The site on this target, a transposase family protein from a Cardinium endosymbiont of Tipula unca, posed a problem of mixed chemistry. Its helices and loops set leucines and aromatic rings among hydroxyls and charged groups, so a binder had to cover greasy surface without stranding polar atoms.

Target sequence: MALTYKKLSKYPHSLRRLVGIELSQLNAILTSLTPIWSKHLRNSYDRPGRYYKHDLGSMVSLLLIYYRSYTTQEFVGYLFDLDKSNVCRIIKKLEPLLASRF

Starting nanobody: QVQLVESGGGLVQAEGSLRLSCLVSGDVYIYLEMGWYRQAPGKQREFVARIYWNGGPEYADSVRGRFTISKDNSKKTLYLQMGSLQPEDTAVYYCRLLVTRSYWGQGTQVTVSS

Predicted structure:
């Protein structure tokens, strides 16, 4: 039911309409972020039950939809099956990483 | 359910070579990295090599130039080509997959005799 990178990537035309960029552009962003996010997860102190629910591709897709559609964090949370607080945390974590890569 | 199964370990003489394989099964579509770690008796598990989802490899200094990590996405398989093996390379080698958390294989024994 929830949106995921897997679902979006299977339908590149729908992805482009929802996310605002082509799948190849999204994958290029993911390629740039993967080492950074990997290091974050490898080095962070994590307890059982504190893992991210969504993969990096899904979280970047959420962020791009949020900024492109001028919608609420509650609405994108509905699309990705996340409450507002988790959406807020994802945005705060990833937005600086995306900004630092541009 | 995600499962990792290592194979290709065994007994080899010093200066020999081995190729380890790690088969990934389950519903994995995108990941961050795959890698190899090793644990000798009485020691902590240590990093050997990693390869990112869509990027090149990184190696521990102790294996750089001797080991090569690679992957075949169509076979969902990670490889470690180990050359110029030394007794110090003797360990259980573990495959790791990082998505939102780590998944580990059960390991394969590599024994290098002098």

Every effect on binding described here came from scoring predicted structures, and neither structures nor outcomes were measured. Numbering runs sequentially along each chain rather than by an antibody scheme. Each design was built on the template, the best design up to that point. Edits are always to the nanobody, and three-letter residue names refer to the target unless assigned to the binder.

## Design 1: smaller side chains

Tyrosine 29 to serine and leucine 32 to alanine in CDR1 came with tyrosine 52 to threonine in CDR2. The old residues had touched, respectively, Tyr5, Lys6 and Ser9; a helical patch of Thr34, Trp37, Ser38, Leu41 and Leu56; and Thr34, Pro35 and Ser38. The design scored far below the template, with no reliable pose. It probably gave up too much packing.

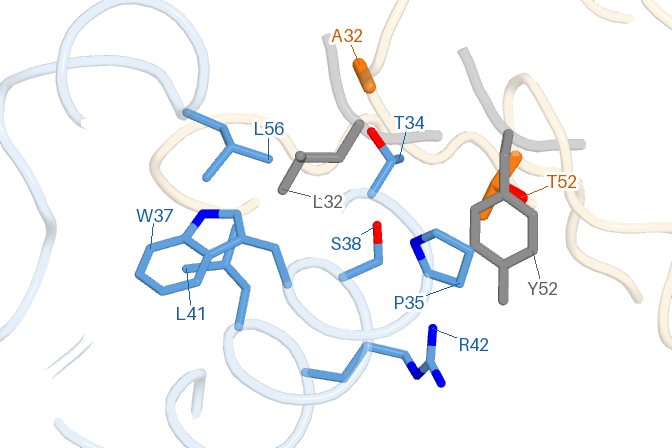
Leucine 32 to alanine and tyrosine 52 to threonine near Trp37, Ser38 and Leu41, with old side chains gray, new ones orange and target residues blue. Here and below, any dashes link polar atoms that lie close in one sampled model; the discussion ignores those that don't recur across predictions.

## Design 2: swapping polar and greasy

The edits were leucine 32 to asparagine, at the Trp37 patch; glutamate 33 to valine, replacing a salt bridge partner of Arg42; and asparagine 54 to tyrosine, replacing a hydrogen bond partner of Thr31. The score fell far below the template's and the placement was uncertain. Any of these changes in character could have been responsible.

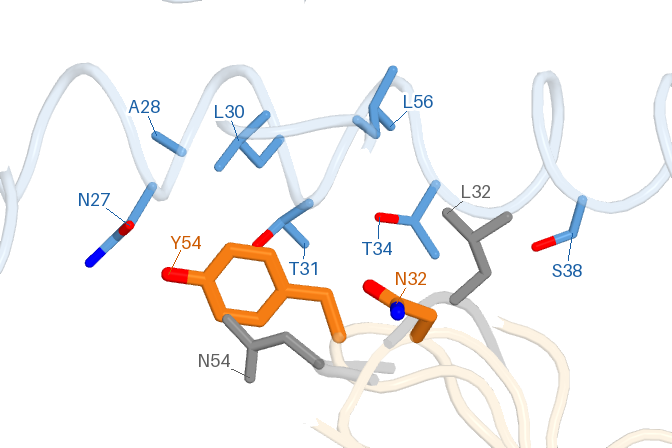
Leucine 32 to asparagine and asparagine 54 to tyrosine on the template's pose, near Thr31, Thr34 and Leu56.

## Design 3: charged replacements

Tyrosine 29 to glutamate, glutamate 33 to aspartate and tryptophan 53 to lysine altered residues touching Tyr5, Arg42 and Leu30, respectively. This scored far below the template and yielded no trustworthy complex. Charges may have been poor substitutes for the rings, or aspartate too short.

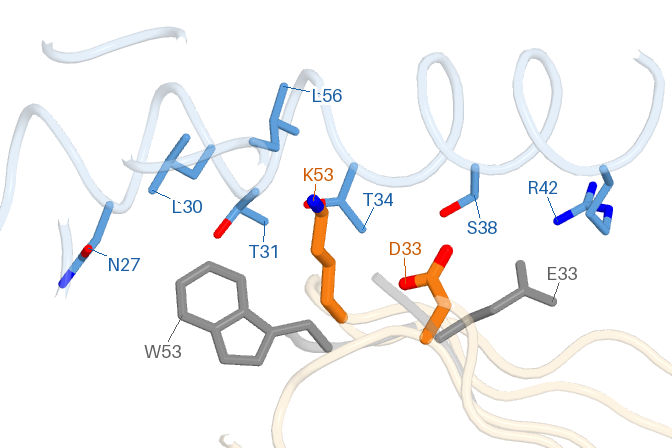
Tryptophan 53 to lysine and glutamate 33 to aspartate on the template's pose, near Leu30 and Arg42.

## Design 4: position 102

Serine 102 to tyrosine changed a CDR3 residue with no steady target contact. The result scored far below the template, without a dependable pose. The contacts did not explain why.

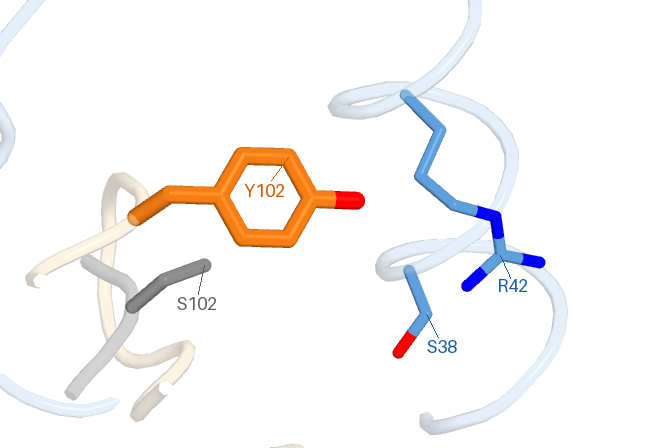
Serine 102 to tyrosine, with Ser38 and Arg42.

## Design 5: an edit in each loop

Leucine 32 to isoleucine reshaped the residue on the Trp37 patch, arginine 50 to threonine removed a like charge beside Arg42, and threonine 100 to glycine removed a side chain touching the target's Tyr52 and His54. Together they scored far below the template, and docking was unresolved. Lost packing may have outweighed any relief from repulsion.

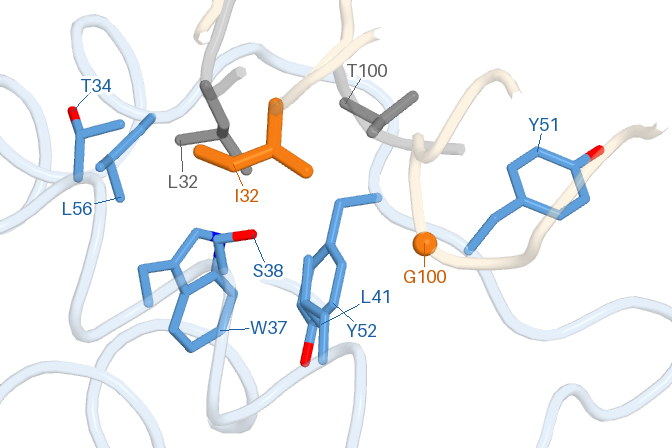
Leucine 32 to isoleucine and threonine 100 to glycine near the target's Trp37, Leu41 and Tyr52.

## Design 6: around Lys6 and Arg42

Aspartate 27 to glutamate lengthened Lys6's salt bridge partner. Arginine 50 to tyrosine and tyrosine 52 to isoleucine replaced residues lying against Arg42 and Pro35, respectively. The combination scored far below the template. With no credible pose, the cause could not be located.

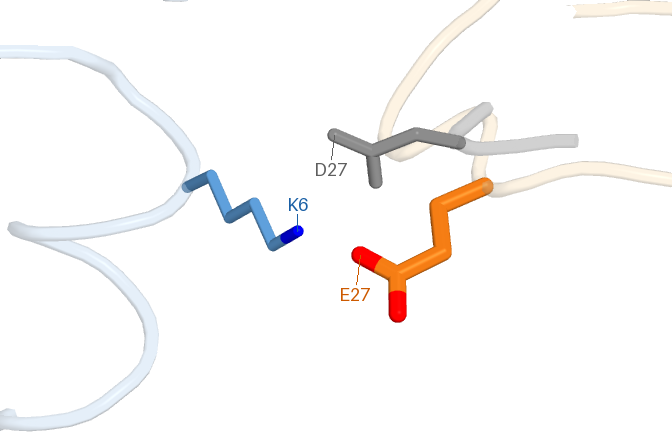
Aspartate 27 to glutamate on the template's pose, beside Lys6.

## Design 7: position 29

Tyrosine 29 to asparagine replaced a ring that rested on Tyr5 and Lys6 and hydrogen-bonded to Ser9. It scored below the template. Asparagine only grazed Lys6. The binder's Asp27 lost its salt bridge and its Leu32 lost Leu41, although its Trp53 gained packing and a hydrogen bond at Thr34. This end of CDR1 seemed to need nonpolar bulk.

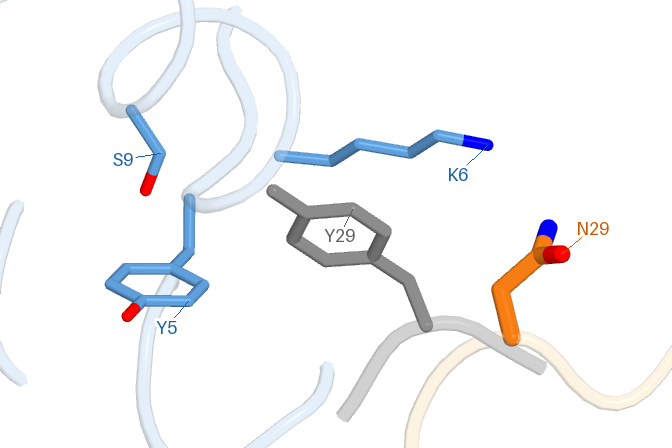
Tyrosine 29 to asparagine near Tyr5, Lys6 and Ser9.

## Design 8: position 33

Glutamate 33 to leucine put hydrocarbon in place of the acid paired with Arg42. Alone, it scored far below the template and left no convincing pose. The carboxylate likely mattered for balancing Arg42, which also had the binder's Arg50 and Arg96 nearby.

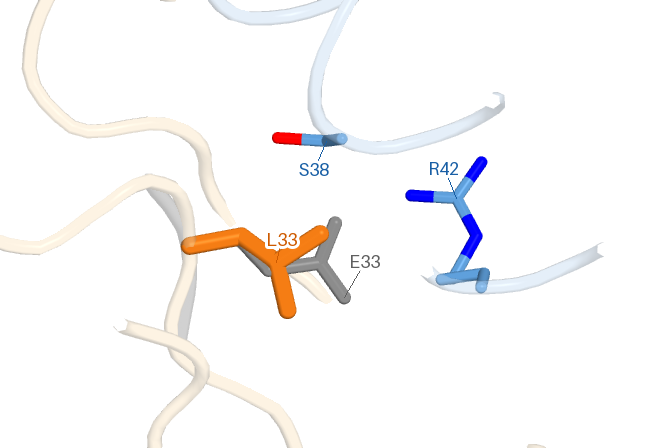
Glutamate 33 to leucine on the template's pose, near Ser38 and Arg42.

## Design 9: position 30

Isoleucine 30 to phenylalanine enlarged a CDR1 residue touching Tyr5 and Asp55. The design scored above the template and replaced it. The ring kept those neighbours and reached the target's Leu30 and Leu56, probably burying more greasy surface. The binder's Glu33 lost its packing against Arg42 but kept the salt bridge.

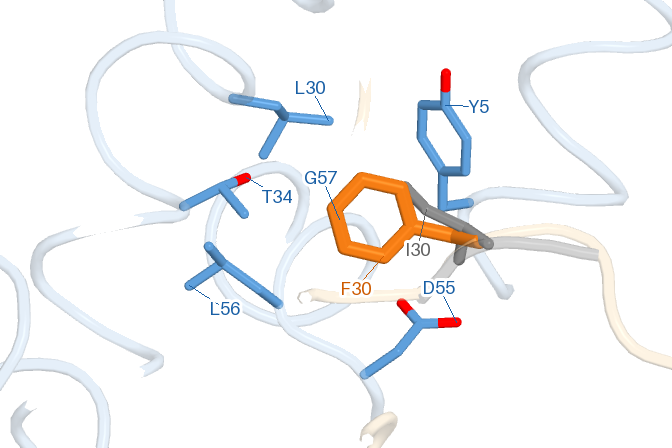
Isoleucine 30 to phenylalanine among the target's Tyr5, Leu30, Asp55 and Leu56.

## Design 10: around the rim

The edits were tyrosine 29 to isoleucine, asparagine 54 to glycine and serine 102 to tyrosine. The old residues had lain against Tyr5, Lys6 and Ser9, rested on Thr31, and brushed Asp46, respectively. Scoring above the template, this became the new one.

Isoleucine held Tyr5 and Lys6, as asparagine had not, suggesting that nonpolar contact mattered more than reaching Ser9. Glycine hardly met Thr31, and the new tyrosine packed against Tyr45. No edit could be credited alone, and design 4's tyrosine evidently depended on its surroundings.

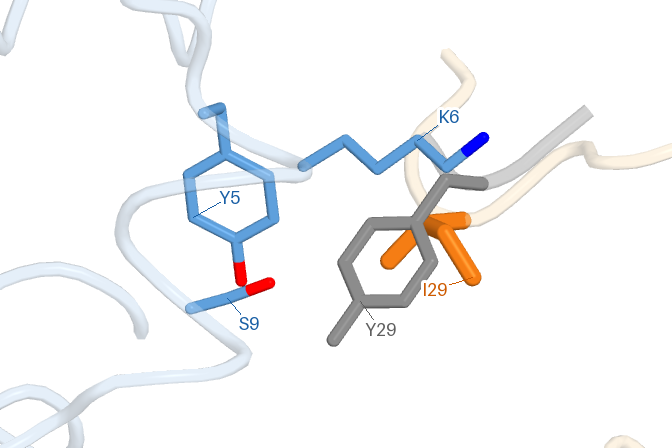
Tyrosine 29 to isoleucine near Tyr5, Lys6 and Ser9.

## Design 11: an amide, an amine and an indole

Leucine 32 to asparagine, at the Trp37 patch, was joined by arginine 50 to lysine, beside Arg42, and tyrosine 102 to tryptophan, against Tyr45. The outcome was a score far below the template's. Asparagine hydrogen-bonded to Ser38 and the Thr34 backbone, but leucine's packing was gone. Lysine kept the like charge without packing on Arg42, and tryptophan stayed on Tyr45. The new hydrogen bonds apparently could not repay the lost nonpolar contact.

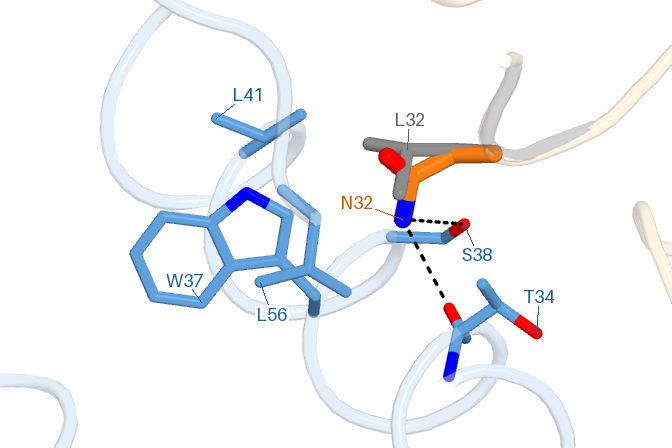
Leucine 32 to asparagine among Thr34, Trp37, Ser38, Leu41 and Leu56.

## Design 12: facing the target's loop

Phenylalanine 30 to methionine replaced the ring touching Tyr5, Leu30, Thr34, Asp55 and Leu56. Glycine 56 to serine changed a residue without steady contact, and threonine 100 to tyrosine enlarged one against the target's Tyr52, His54 and Asp55. This design scored above the template, and all three edits were carried forward.

The new tyrosine lay along the target's Tyr52, Lys53 and His54 and made a backbone-to-backbone hydrogen bond with Gly49. Methionine touched Tyr5, Asp55 and Gly57, while serine stayed clear. The binder's Glu33 gained a hydrogen bond to Ser38 and its Val99 reached Asp55, though its Tyr102 left Tyr45. Closer seating of CDR3 was a plausible but untested explanation.

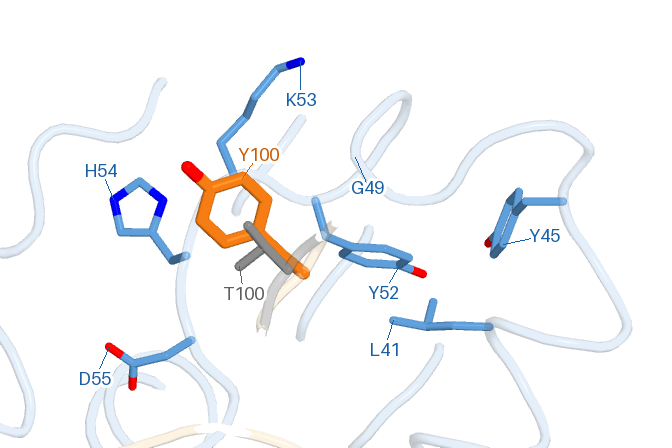
Threonine 100 to tyrosine beside the target's Gly49, Tyr52, Lys53 and His54.

## Design 13: trimming along the helix

Tyrosine 52 to leucine, tryptophan 53 to phenylalanine and leucine 98 to valine shortened residues covering the target from Asn27 to Arg42; the tyrosine had also hydrogen-bonded to Arg42. The trio scored far below the template, with no settled pose. Staying hydrophobic was seemingly not enough without the same reach.

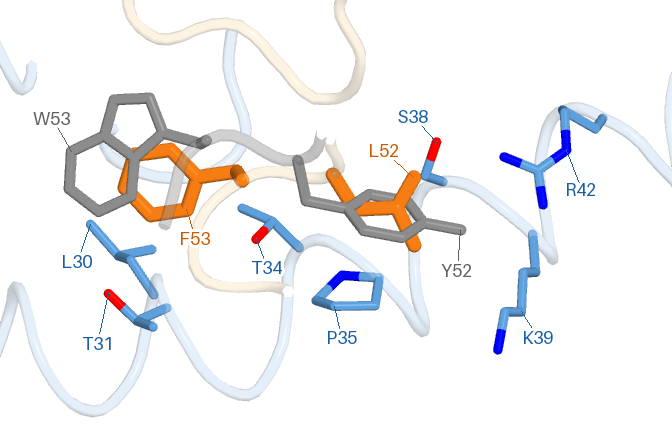
Tryptophan 53 to phenylalanine and tyrosine 52 to leucine on the template's pose, near Thr31, Pro35 and Arg42.

## Design 14: reshaping two leucines

Isoleucine 29 to lysine, next to Tyr5 and Lys6, accompanied leucine 32 to isoleucine and leucine 98 to phenylalanine, both at Ser38 and Leu41. The score landed far below the template's, and the pose was unreliable. Repulsion from Lys6 or a poor fit at Leu41 were possible causes.

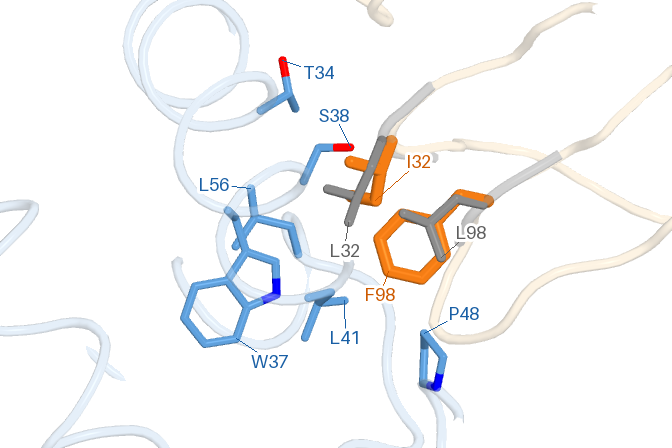
Leucine 32 to isoleucine and leucine 98 to phenylalanine on the template's pose, near Trp37, Ser38 and Leu41.

## Design 15: two hydroxyls and an alanine

Methionine 30 to tyrosine changed the residue by Tyr5 and Asp55, glutamate 33 to serine removed the acid engaging Ser38 and Arg42, and arginine 101 to alanine trimmed one skimming Pro48 and Gly49. These scored far below the template, with no clear docking. Given design 8, the missing carboxylate was the leading suspect.

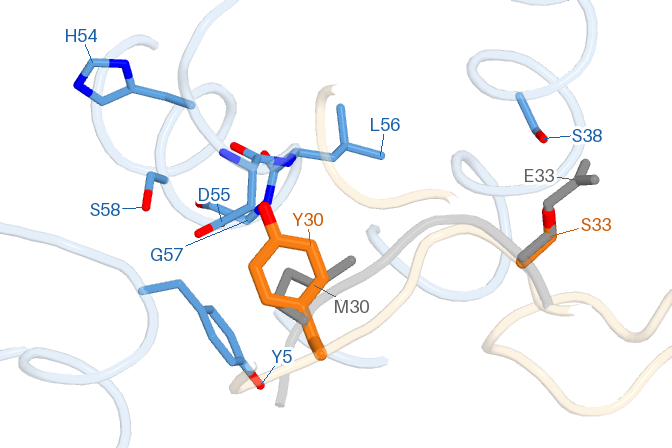
Methionine 30 to tyrosine and glutamate 33 to serine on the template's pose, near Tyr5, Ser38 and Asp55.

## Design 16: positions 27, 31 and 98

Aspartate 27 to tryptophan, tyrosine 31 to glutamine and leucine 98 to serine replaced Lys6's salt bridge partner, a light contact with Thr34, and packing on Ser38 and Leu41, respectively. The design scored far below the template and could not be placed reliably. Losing either the charge pair or the leucine might have sufficed.

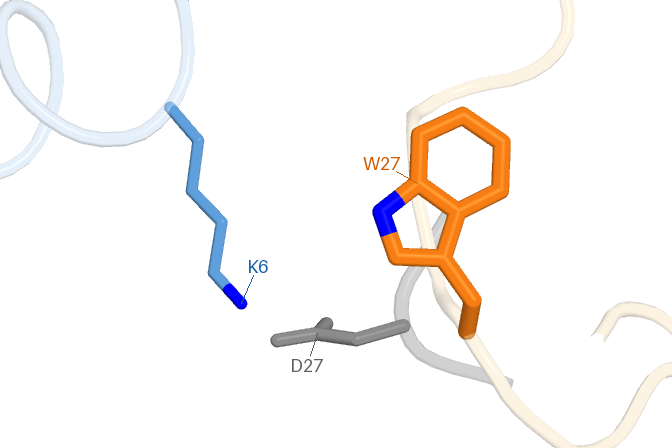
Aspartate 27 to tryptophan on the template's pose, beside Lys6.

## Design 17: moving the charges

Glutamate 33 to leucine and arginine 50 to tyrosine neutralized two residues beside Arg42, while tyrosine 102 to aspartate replaced a ring now on Pro48. This scored far below the template, lacking a firm pose. Removing the like charge did not appear to compensate for losing the salt bridge.

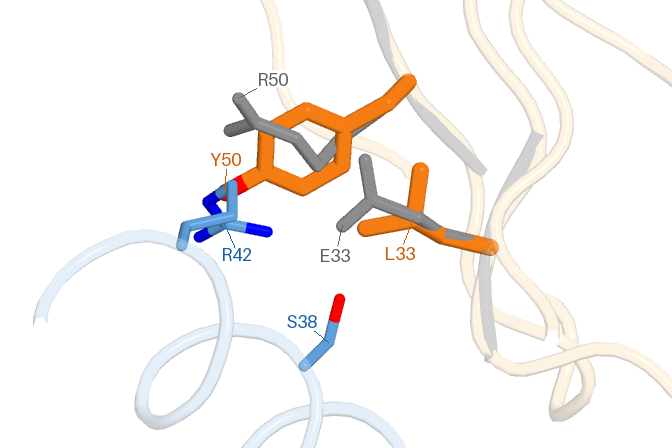
Glutamate 33 to leucine and arginine 50 to tyrosine on the template's pose, near Ser38 and Arg42.

## Design 18: a charge reversal

Leucine 32 to threonine, at the Trp37 patch, came with glutamate 33 to lysine, facing Arg42, and tyrosine 102 to phenylalanine, on Pro48. The design scored far below the template, with its position unresolved. Lysine probably repelled Arg42, and threonine offered less greasy surface.

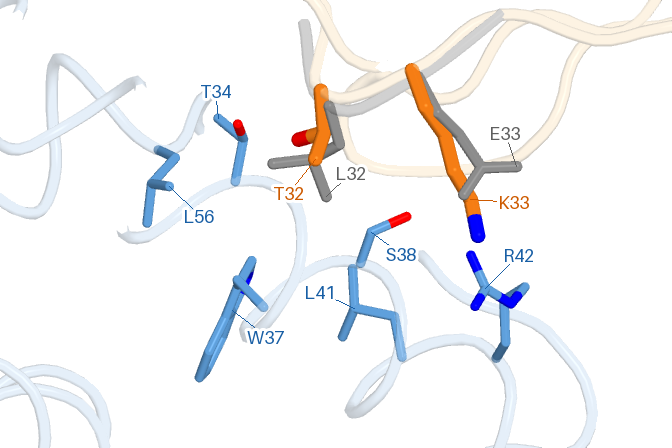
Leucine 32 to threonine and glutamate 33 to lysine on the template's pose, near Trp37, Leu41 and Arg42.

## What the target wanted

Design 12 was the best overall, scoring far above the start with a confidently predicted interface. It carried the binder residues Ile29, Met30, Gly54, Ser56, Tyr100 and Tyr102.

Final nanobody: QVQLVESGGGLVQAEGSLRLSCLVSGDVIMYLEMGWYRQAPGKQREFVARIYWGGSPEYADSVRGRFTISKDNSKKTLYLQMGSLQPEDTAVYYCRLLVYRYYWGQGTQVTVSS

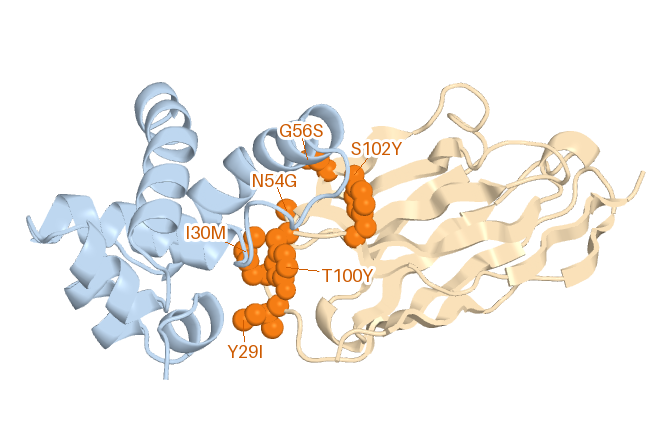
The final complex, with the target pale blue, the binder pale orange and side chains that differ from the start as orange spheres.

The predictions favored a CDR1 with glutamate at 33 to meet Arg42 and leucine at 32 to cover Trp37, Leu41 and Leu56. Every replacement of either scored far lower, though only glutamate was tested alone. Near Tyr5, they favored sizeable nonpolar side chains at 29 and 30, with aspartate at 27 pairing with Lys6.

On evidence from combined edits, they also favored keeping the binder's Tyr52, Trp53 and Leu98 along the helix, and placing tyrosine at 100 against the target's loop. The changes to avoid were small polar residues on the greasy patches, loss of the acid beside Arg42, and assuming that the binder's Arg50 was dispensable because it faced a like charge.